A binder for this site on a bacterial putative chaperone protein, DnaK, has to cover a long helical surface where leucine, isoleucine and phenylalanine side chains alternate with amides and charges of both signs. The chemical problem is to bury the nonpolar groups while leaving their polar neighbors with suitable partners or access to water.

Target sequence: MQAKEKIAEEKTELEREIAHLKSLEATDKSDLDLQNWRFKSAIEDLKRQNRKLEEENIALKERDYGLNEQLTLQPQKPQ

Starting binder sequence: SLSEEIREEIEKLSEKQKSLQEKFDKLEKPLEKLIEIVEKRIEKGGPESIETQKKQLEEIRFLIKEIRKSFKENKEIREKIKERLN

Predicted starting complex, target first:
Amino acid sequence: MQAKEKIAEEKTELEREIAHLKSLEATDKSDLDLQNWRFKSAIEDLKRQNRKLEEENIALKERDYGLNEQLTLQPQKPQ
Amino acid sequence: SLSEEIREEIEKLSEKQKSLQEKFDKLEKPLEKLIEIVEKRIEKGGPESIETQKKQLEEIRFLIKEIRKSFKENKEIREKIKERLN
Repeated sequence: MQAKEKIAEEKTELEREIAHLKSLEATDKSDLDLQNWRFKSAIEDLKRQNRKLEEENIALKERDYGLNEQLTLQPQKPQ
Repeated sequence: SLSEEIREEIEKLSEKQKSLQEKFDKLEKPLEKLIEIVEKRIEKGGPESIETQKKQLEEIRFLIKEIRKSFKENKEIREKIKERLN
């Protein structure tokens, strides 16, 4: 690899590192704490919605099981 | 009929799950980006509180993974019920 090409590759890598460092400097501790808080709040809300959905799926399963059980015991009168 | 009522509930729950899954999907890219930022700050020698933030974010990632597993299992249950009603 010629020295000119090696220098260009090193410059590109350094520029990428500088951009990365600037991204980290733009995010300070309080901004990071705010982002974590936002994610935690959003996740707790979605977790609550998921728990409600799980309860509805369980109720559906129980309702279906009850229907099948009634059909077995009283075939002329399904519910 | 009771069978039709159960079919309607299956469709209702399937739509609710799809909506909730889309909300989780919207959070995945920002979450991974935030974890990447935290990991790079740890490499730079950040304070110990940054390690705690990383653990919290990784717990959220694990939670999302478990919820997606639940979505798959519940969808399979609803499909089995729907098949029995046919």

The binder is a minibinder of 86 residues whose two helices both lie along the target. All structures and binding changes here are computational predictions, not experimental observations. Each step mutates the binder and is compared with the best design so far, which initially is the starting sequence.

Step 1 combines F24→W and R84→Y and is predicted to be strongly deleterious. Originally, F24 rests against target L46 and R84 forms a salt bridge with target D64. Tryptophan needs more room and tyrosine cannot supply the positive charge, but the variant has no reliably modelled binding mode, so neither explanation can be checked. Both mutations are dropped.

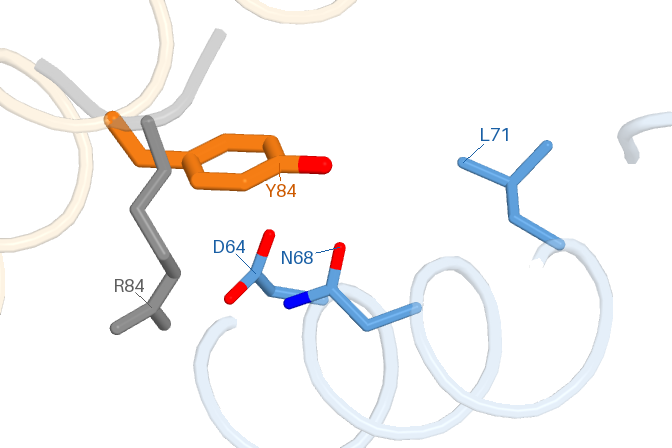
R84→Y near target D64, N68 and L71, with the variant laid onto the earlier pose, the old side chain gray, the new one orange and target residues blue. The close-ups each come from a single predicted structure, whose polar contacts are dashed; the text goes by what most predictions agree on, which may be fewer bonds.

In step 2, L13→Y, F24→L and K40→Y lower the predicted affinity. Binder L13 sits against target E56, N57 and L60, and tyrosine there exchanges N57 for L53. Binder L24 still meets target L46, while Y40 newly reaches target L21. Elsewhere, binder I6 loses target L67 and binder L20 loses target N50. A bulky ring at position 13 may disturb the fit, although its effect is not isolated. The starting design is retained.

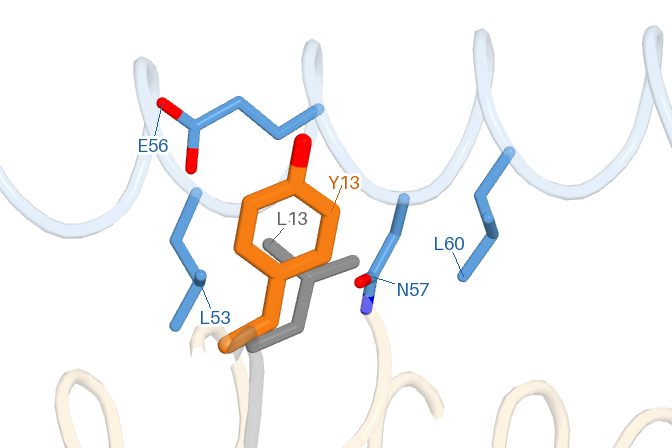
L13→Y with target L53, E56, N57 and L60.

Step 3 introduces L2→E, E8→K and E9→I, which together are predicted to improve binding. Binder E2 keeps the leucine's contact with target L67 and adds a salt bridge to target R63. Isoleucine at position 9 removes a negative charge from beside target E56 and lies against target L60 and R63. Position 8 has no persistent contact in either form. Better charge matching at the start of helix 1 is a plausible cause, and this variant becomes the best design so far.

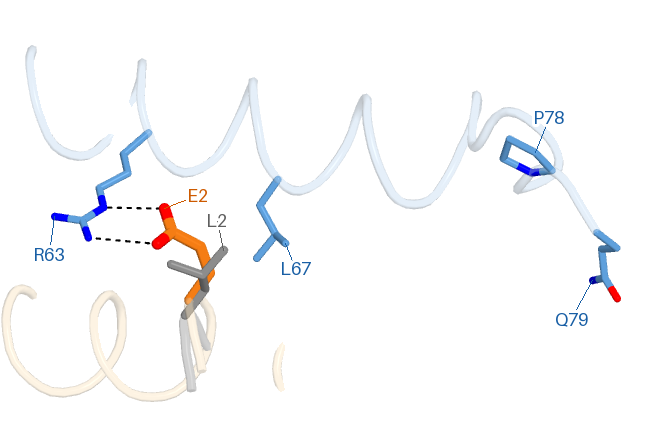
L2→E with target R63, L67, P78 and Q79.

With L20→M, I77→Y and R78→A in step 4, predicted affinity is much lower. Binder M20 adds target L46 and L53 to its neighbors Q49 and N50, and Y77 gains a hydrogen bond to target K61. Alanine at position 78, however, gives up the arginine's hydrogen bond to target N57 and its packing on target L60. Binder L13 loses those same target residues. Thinner coverage of this patch may outweigh the additions, and the set is discarded.

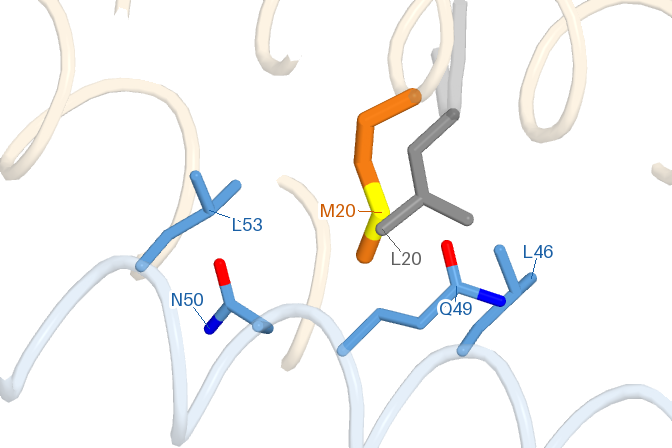
L20→M with target L46, Q49, N50 and L53, the old binder laid onto the new pose.

Step 5, I6→G with I37→A, is predicted to be neutral. Glycine forfeits the isoleucine's packing against target R63 and L67, while position 37 only grazes target L32 before and after. Binder E2 gains a backbone hydrogen bond to target R63, and binder L27 meets target L46. These may compensate, or the lost packing may matter little. Neither mutation is kept.

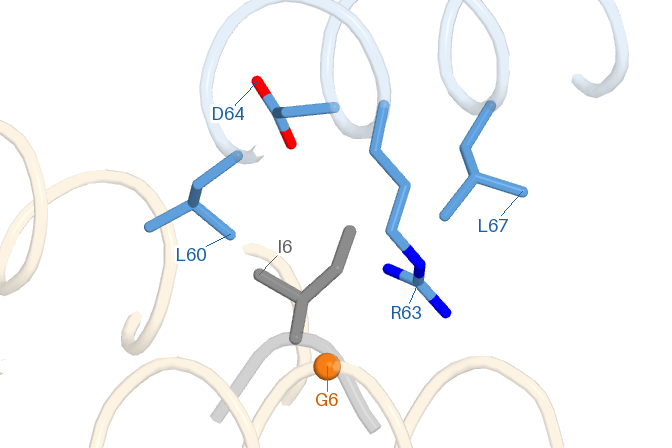
I6→G with target L60, R63, D64 and L67.

L13→K and P47→L, in step 6, are predicted to impair binding severely. Binder L13 is nestled among target L53, E56, N57 and L60, whereas lysine only brushes L60. Position 47, in the loop, makes marginal contact either way. The binder shifts, and its E2 loses target R63 and L67. A charge probably suits the leucine-flanked site poorly, though replacing the loop proline could also contribute. The step 3 design stands.

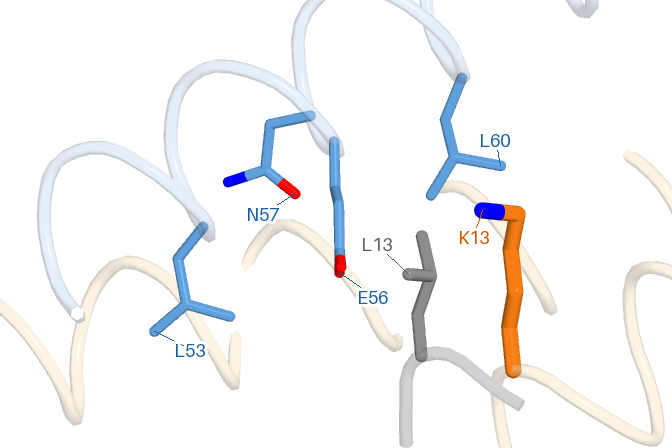
L13→K with target L53, E56, N57 and L60.

Step 7 makes E5→D, F24→V and I67→V, and predicted affinity is higher. Binder D5 forms a salt bridge with target R63, which the glutamate hardly reaches in the preceding design. V24 largely withdraws from target L46, and V67 keeps contact with target N50. Binder L27, I60 and L63 gain packing on target A42, K40 and I43, respectively. Smaller side chains may let the helices settle closer, but the salt bridge is an equally possible cause. All three mutations are carried forward.

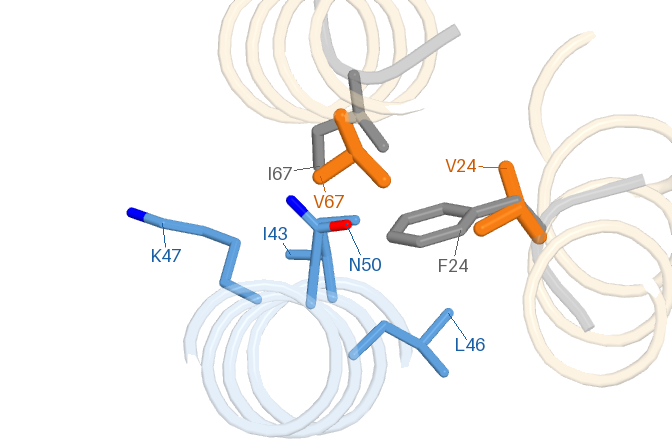
I67→V and F24→V with target I43, L46, K47 and N50.

In step 8, I10→L, K16→L and Q53→E leave predicted binding essentially unchanged. Binder L10 preserves contact with target L60, but L16 loses the salt bridge to target E56. Binder E53 replaces a hydrogen bond to target D33 with an unfavorable pairing of like charges, while gaining packing on target K29 and a backbone hydrogen bond with target N36. Gains and losses may cancel, and the step 7 design is retained.

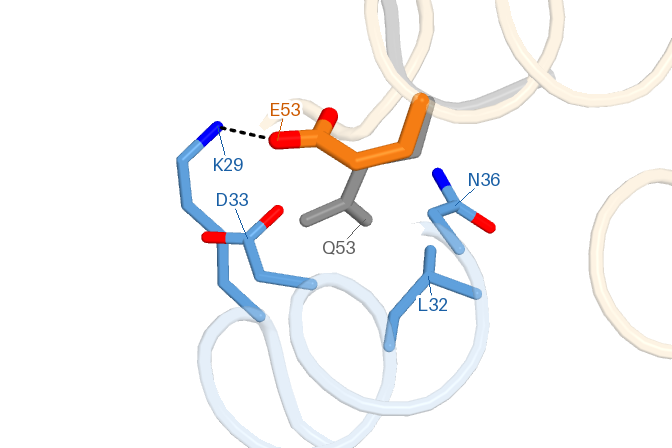
Q53→E with target K29, L32, D33 and N36, the old binder laid onto the new pose.

Step 9 pairs L34→Q with N74→Q and is predicted to be beneficial. Binder Q34 keeps target F39 but releases target L32 and Q35. At position 74, asparagine merely touches target N57, whereas glutamine hydrogen-bonds to target N50 and N57 and lies against target L53 and E54. An extra methylene apparently brings the amide within reach of both asparagines. This is the likelier source of the gain, although the mutations are not tested separately. The pair joins the best design so far.

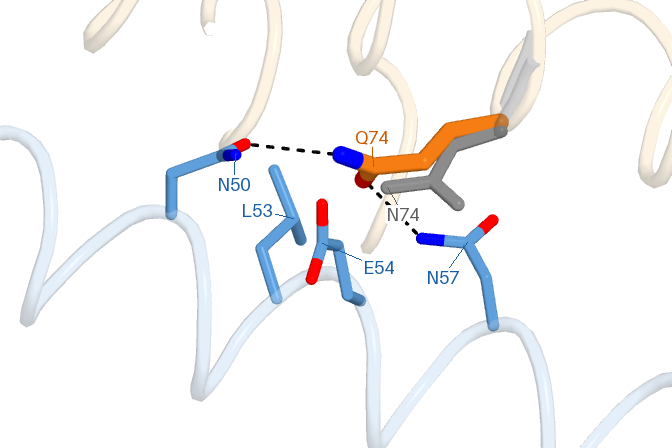
N74→Q with target N50, L53, E54 and N57.

D5→E, L63→D and V67→I have a neutral predicted effect in step 10. Binder E5 loses the salt bridge to target R63. Binder D63 forms one with target K47, but also approaches the like charge of target E44. The larger I67 adds target L46 and K47 to its contact with N50, while binder I64 loses target I43. These exchanges appear to balance, and none is adopted.

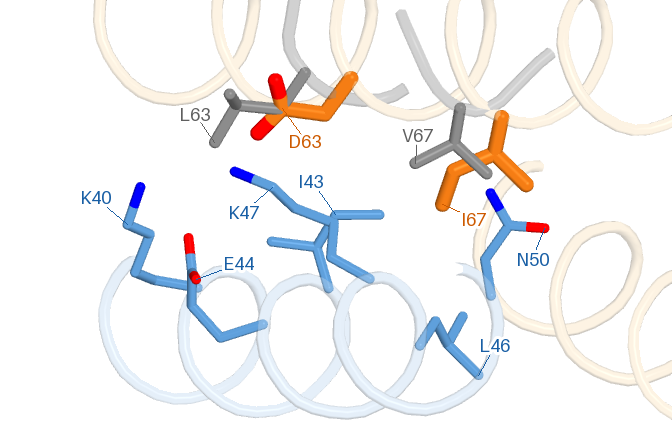
L63→D and V67→I with target K40, I43, E44, L46, K47 and N50.

Step 11 combines D5→E and L63→D with Q53→L, again without appreciable change in predicted affinity. This time binder E5 holds the salt bridge to target R63, and binder D63 again lies between target K47 and E44. Leucine at binder position 53 cannot hydrogen-bond to target D33, but still packs on target L32 and N36 and keeps the backbone hydrogen bond. The step 9 design stays.

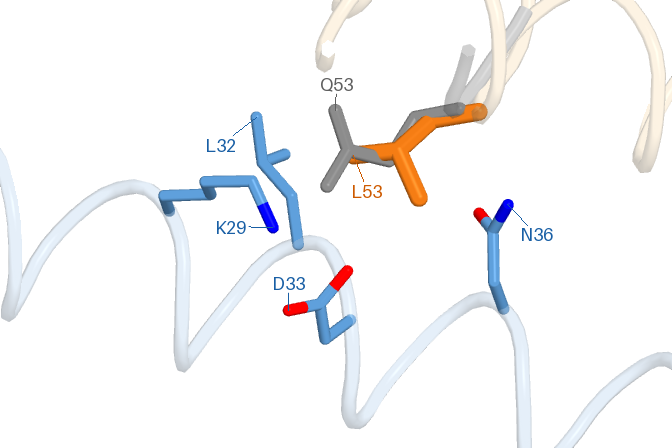
Q53→L with target K29, L32, D33 and N36.

For P30→A and V67→I in step 12, the prediction is also neutral. Alanine touches target F39 just as proline does. Binder I67 again extends to target L46 and K47, but binder I60, L63 and I64 lose target K40, K47 and I43, respectively. The added methyl group seems to redistribute packing without improving it, and the pair is set aside.

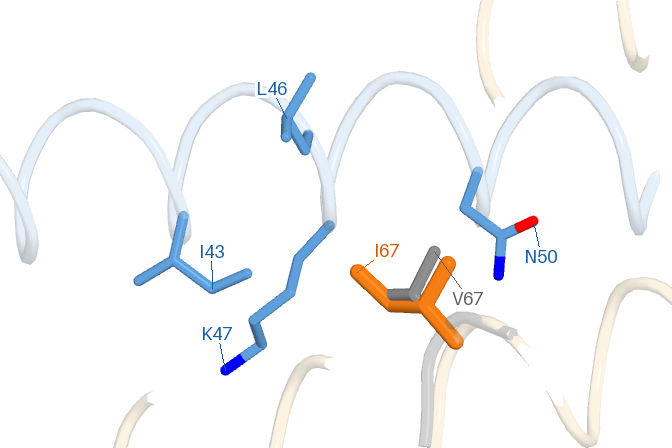
V67→I with target I43, L46, K47 and N50.

Step 13, comprising E2→V, I9→V and E59→D, is predicted neither to improve nor to impair binding. Binder V2 keeps target L67, V9 keeps target L60, and position 59 stays out of contact. The salt bridges from binder positions 2 and 5 to target R63 both disappear, which suggests that they are dispensable in this design. The mutations are not retained.

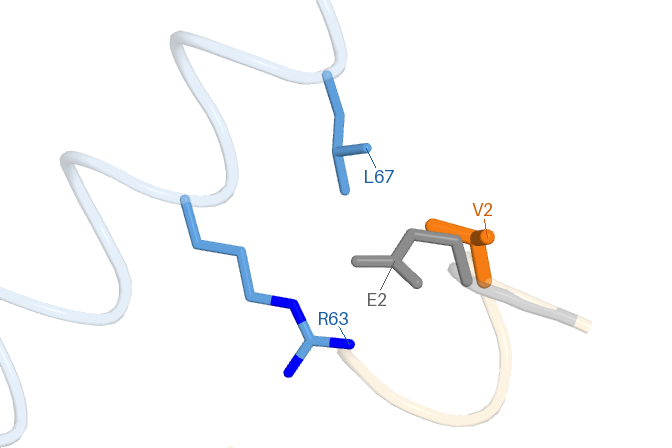
E2→V with target R63 and L67.

In step 14, R41→M, F71→N and Q74→S are predicted to be highly deleterious. Binder M41 trades a salt bridge with target D28 for packing on target L32. Position 71 has little target contact in either form. Binder S74 still hydrogen-bonds to target N57 but no longer reaches target N50, L53 or E54, and binder L13 and Q17 also lose target L53. This fits a need for length at position 74, though the lost charge or aromatic ring may share responsibility. The set is rejected.

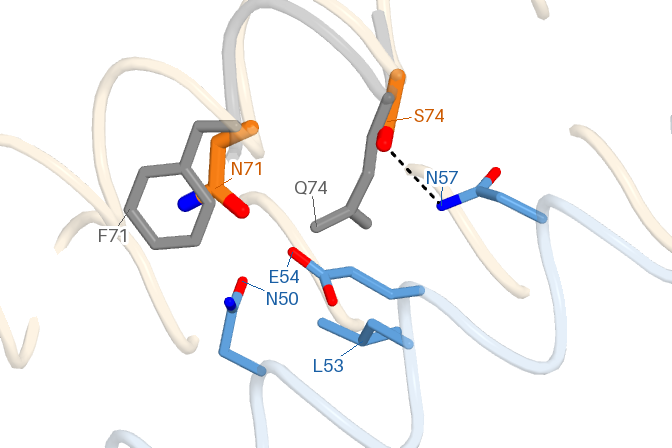
Q74→S and F71→N with target N50, L53, E54 and N57.

P30→A with I77→L, step 15, gives about the same predicted affinity. Binder A30 remains on target F39, and L77 lies against target K61 as isoleucine does. Both replacements preserve nonpolar character and the same partner, which probably explains the tolerance. The best design so far is unchanged.

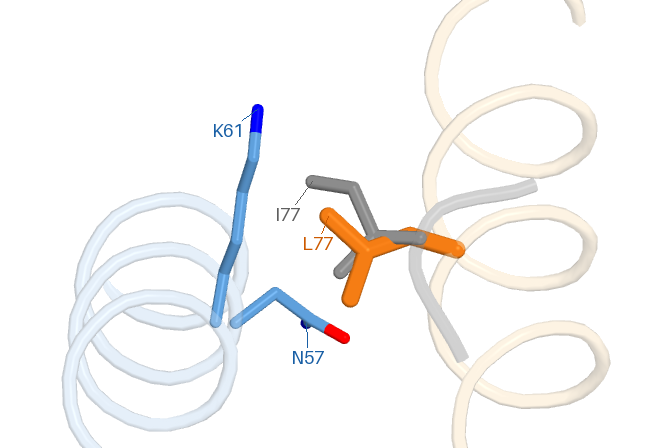
I77→L with target N57 and K61.

Step 16 introduces D5→N, L20→F and R41→W and is predicted to impair binding. Binder N5 and W41 lose the salt bridges to target R63 and D28, and the tryptophan scarcely reaches target L32. Binder F20 adds target L46, but binder V67 loses target N50 and I77 loses target K61. Since the R63 bridges disappear without penalty in step 13, the lost D28 pairing or crowding by phenylalanine is the likelier cause. All three are discarded.

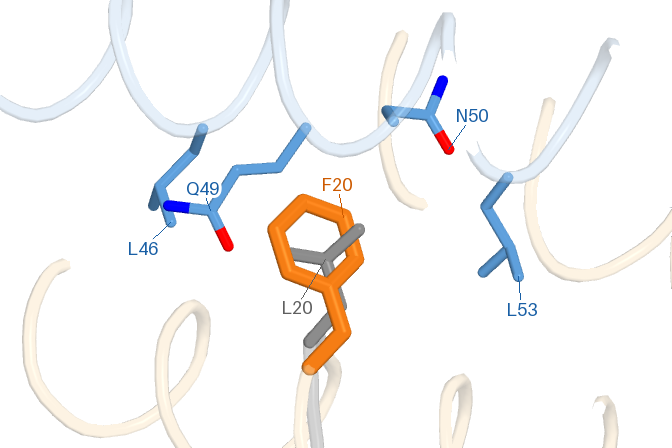
L20→F with target L46, Q49, N50 and L53.

In step 17, D5→E and Q53→L are predicted to be neutral. Binder E5 drifts from target R63, and leucine at position 53 again replaces the hydrogen bond to target D33 with packing. This variant differs from that of step 11 only in lacking L63→D, so that mutation also appears to have little net effect. The step 9 design remains in place.

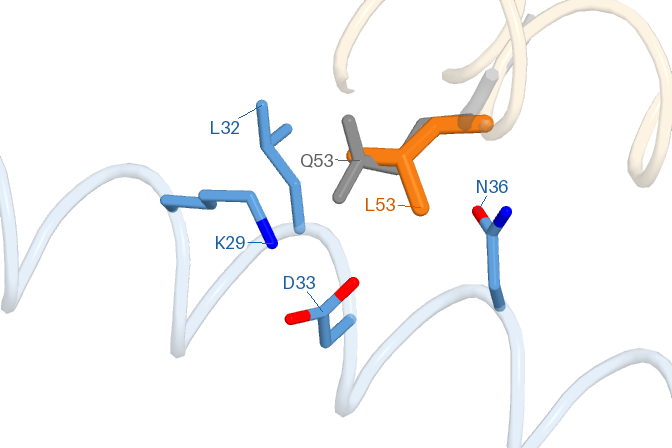
Q53→L with target K29, L32, D33 and N36.

Predicted affinity falls sharply with I9→A, L13→P and K23→N in step 18. Binder A9 loses target L60, and P13 loses all of the leucine's contacts. Binder N23 keeps a hydrogen bond to target Q49 but leaves target L46, and the binder shifts position. Proline lacks the backbone NH needed within a helix, so it probably distorts helix 1 as well as vacating the site. The variant is dropped.

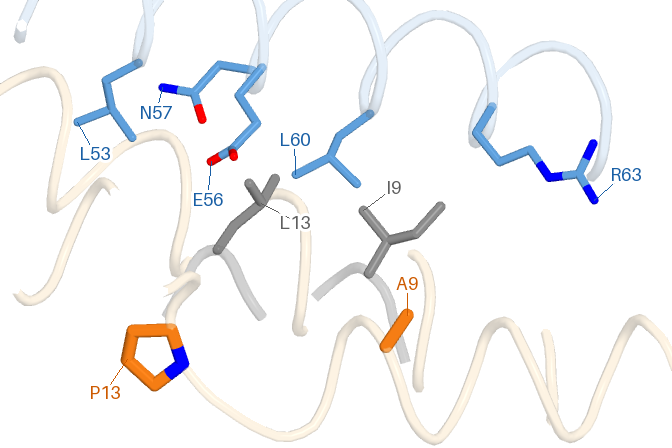
L13→P and I9→A with target L53, E56, N57, L60 and R63.

Step 19 makes E2→R, K16→R and P30→K, with no clear change in predicted binding. Binder R2 gives up the salt bridge to target R63 but keeps target L67. R16 reproduces the lysine's contacts with target L53 and E56, and K30 still touches target F39. The long carbon chains of these residues can evidently preserve the packing. None is carried forward.

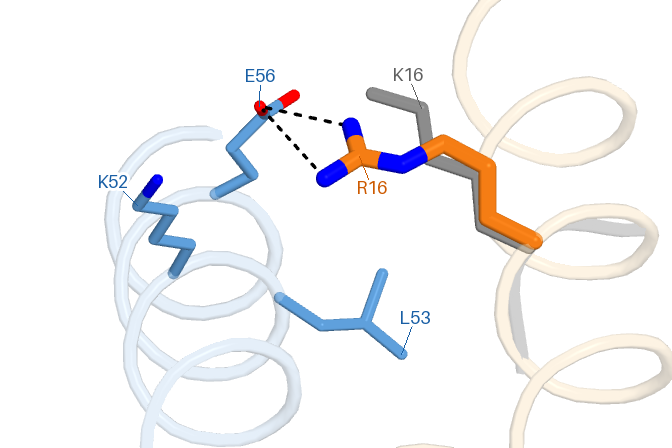
K16→R with target K52, L53 and E56.

The best design overall is that of step 9, which carries L2→E, E5→D, E8→K, E9→I, F24→V, L34→Q, I67→V and N74→Q. Its predicted affinity is much higher than that of the starting design, and its interface is modelled with confidence.

Final binder sequence: SESEDIRKIIEKLSEKQKSLQEKVDKLEKPLEKQIEIVEKRIEKGGPESIETQKKQLEEIRFLIKEVRKSFKEQKEIREKIKERLN

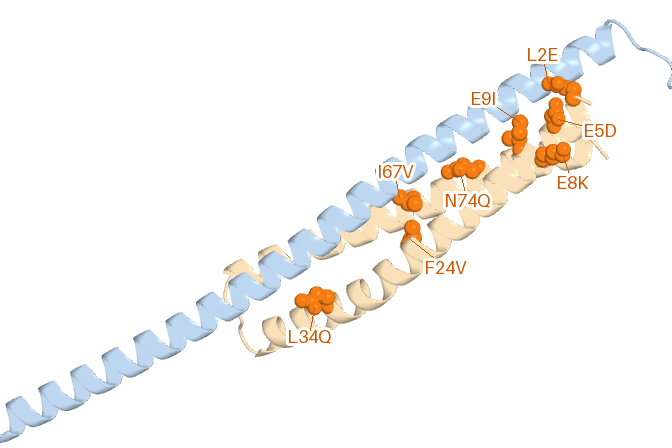
The final complex, with the target pale blue, the binder pale orange and side chains that differ from the start as orange spheres.

The predictions favor a binder that covers the target's nonpolar stripe with medium-sized aliphatic side chains. Binder L13, supported by I9, covers the region around target L53 and L60, while binder L27, L31, L57, I60 and I64 cover target F39, I43 and L46. Among the polar groups, they favor glutamine at position 74, long enough to link target N50 and N57, and retention of binder R78 beside target N57 and binder R41 beside target D28. Because the mutations come in groups, these assignments remain inferences.

Acidic residues at binder positions 2 and 5 complement target R63 but appear optional, and positions 30, 53, 63 and 67 accept some variation. The predictions argue against tyrosine, lysine or proline at position 13, short side chains at positions 74 and 78, and removal of the charge at position 41. Every variant that adds an aromatic ring also has lower predicted affinity, even when it gains contacts, so added bulk is a poor substitute for a side chain of matching length and polarity.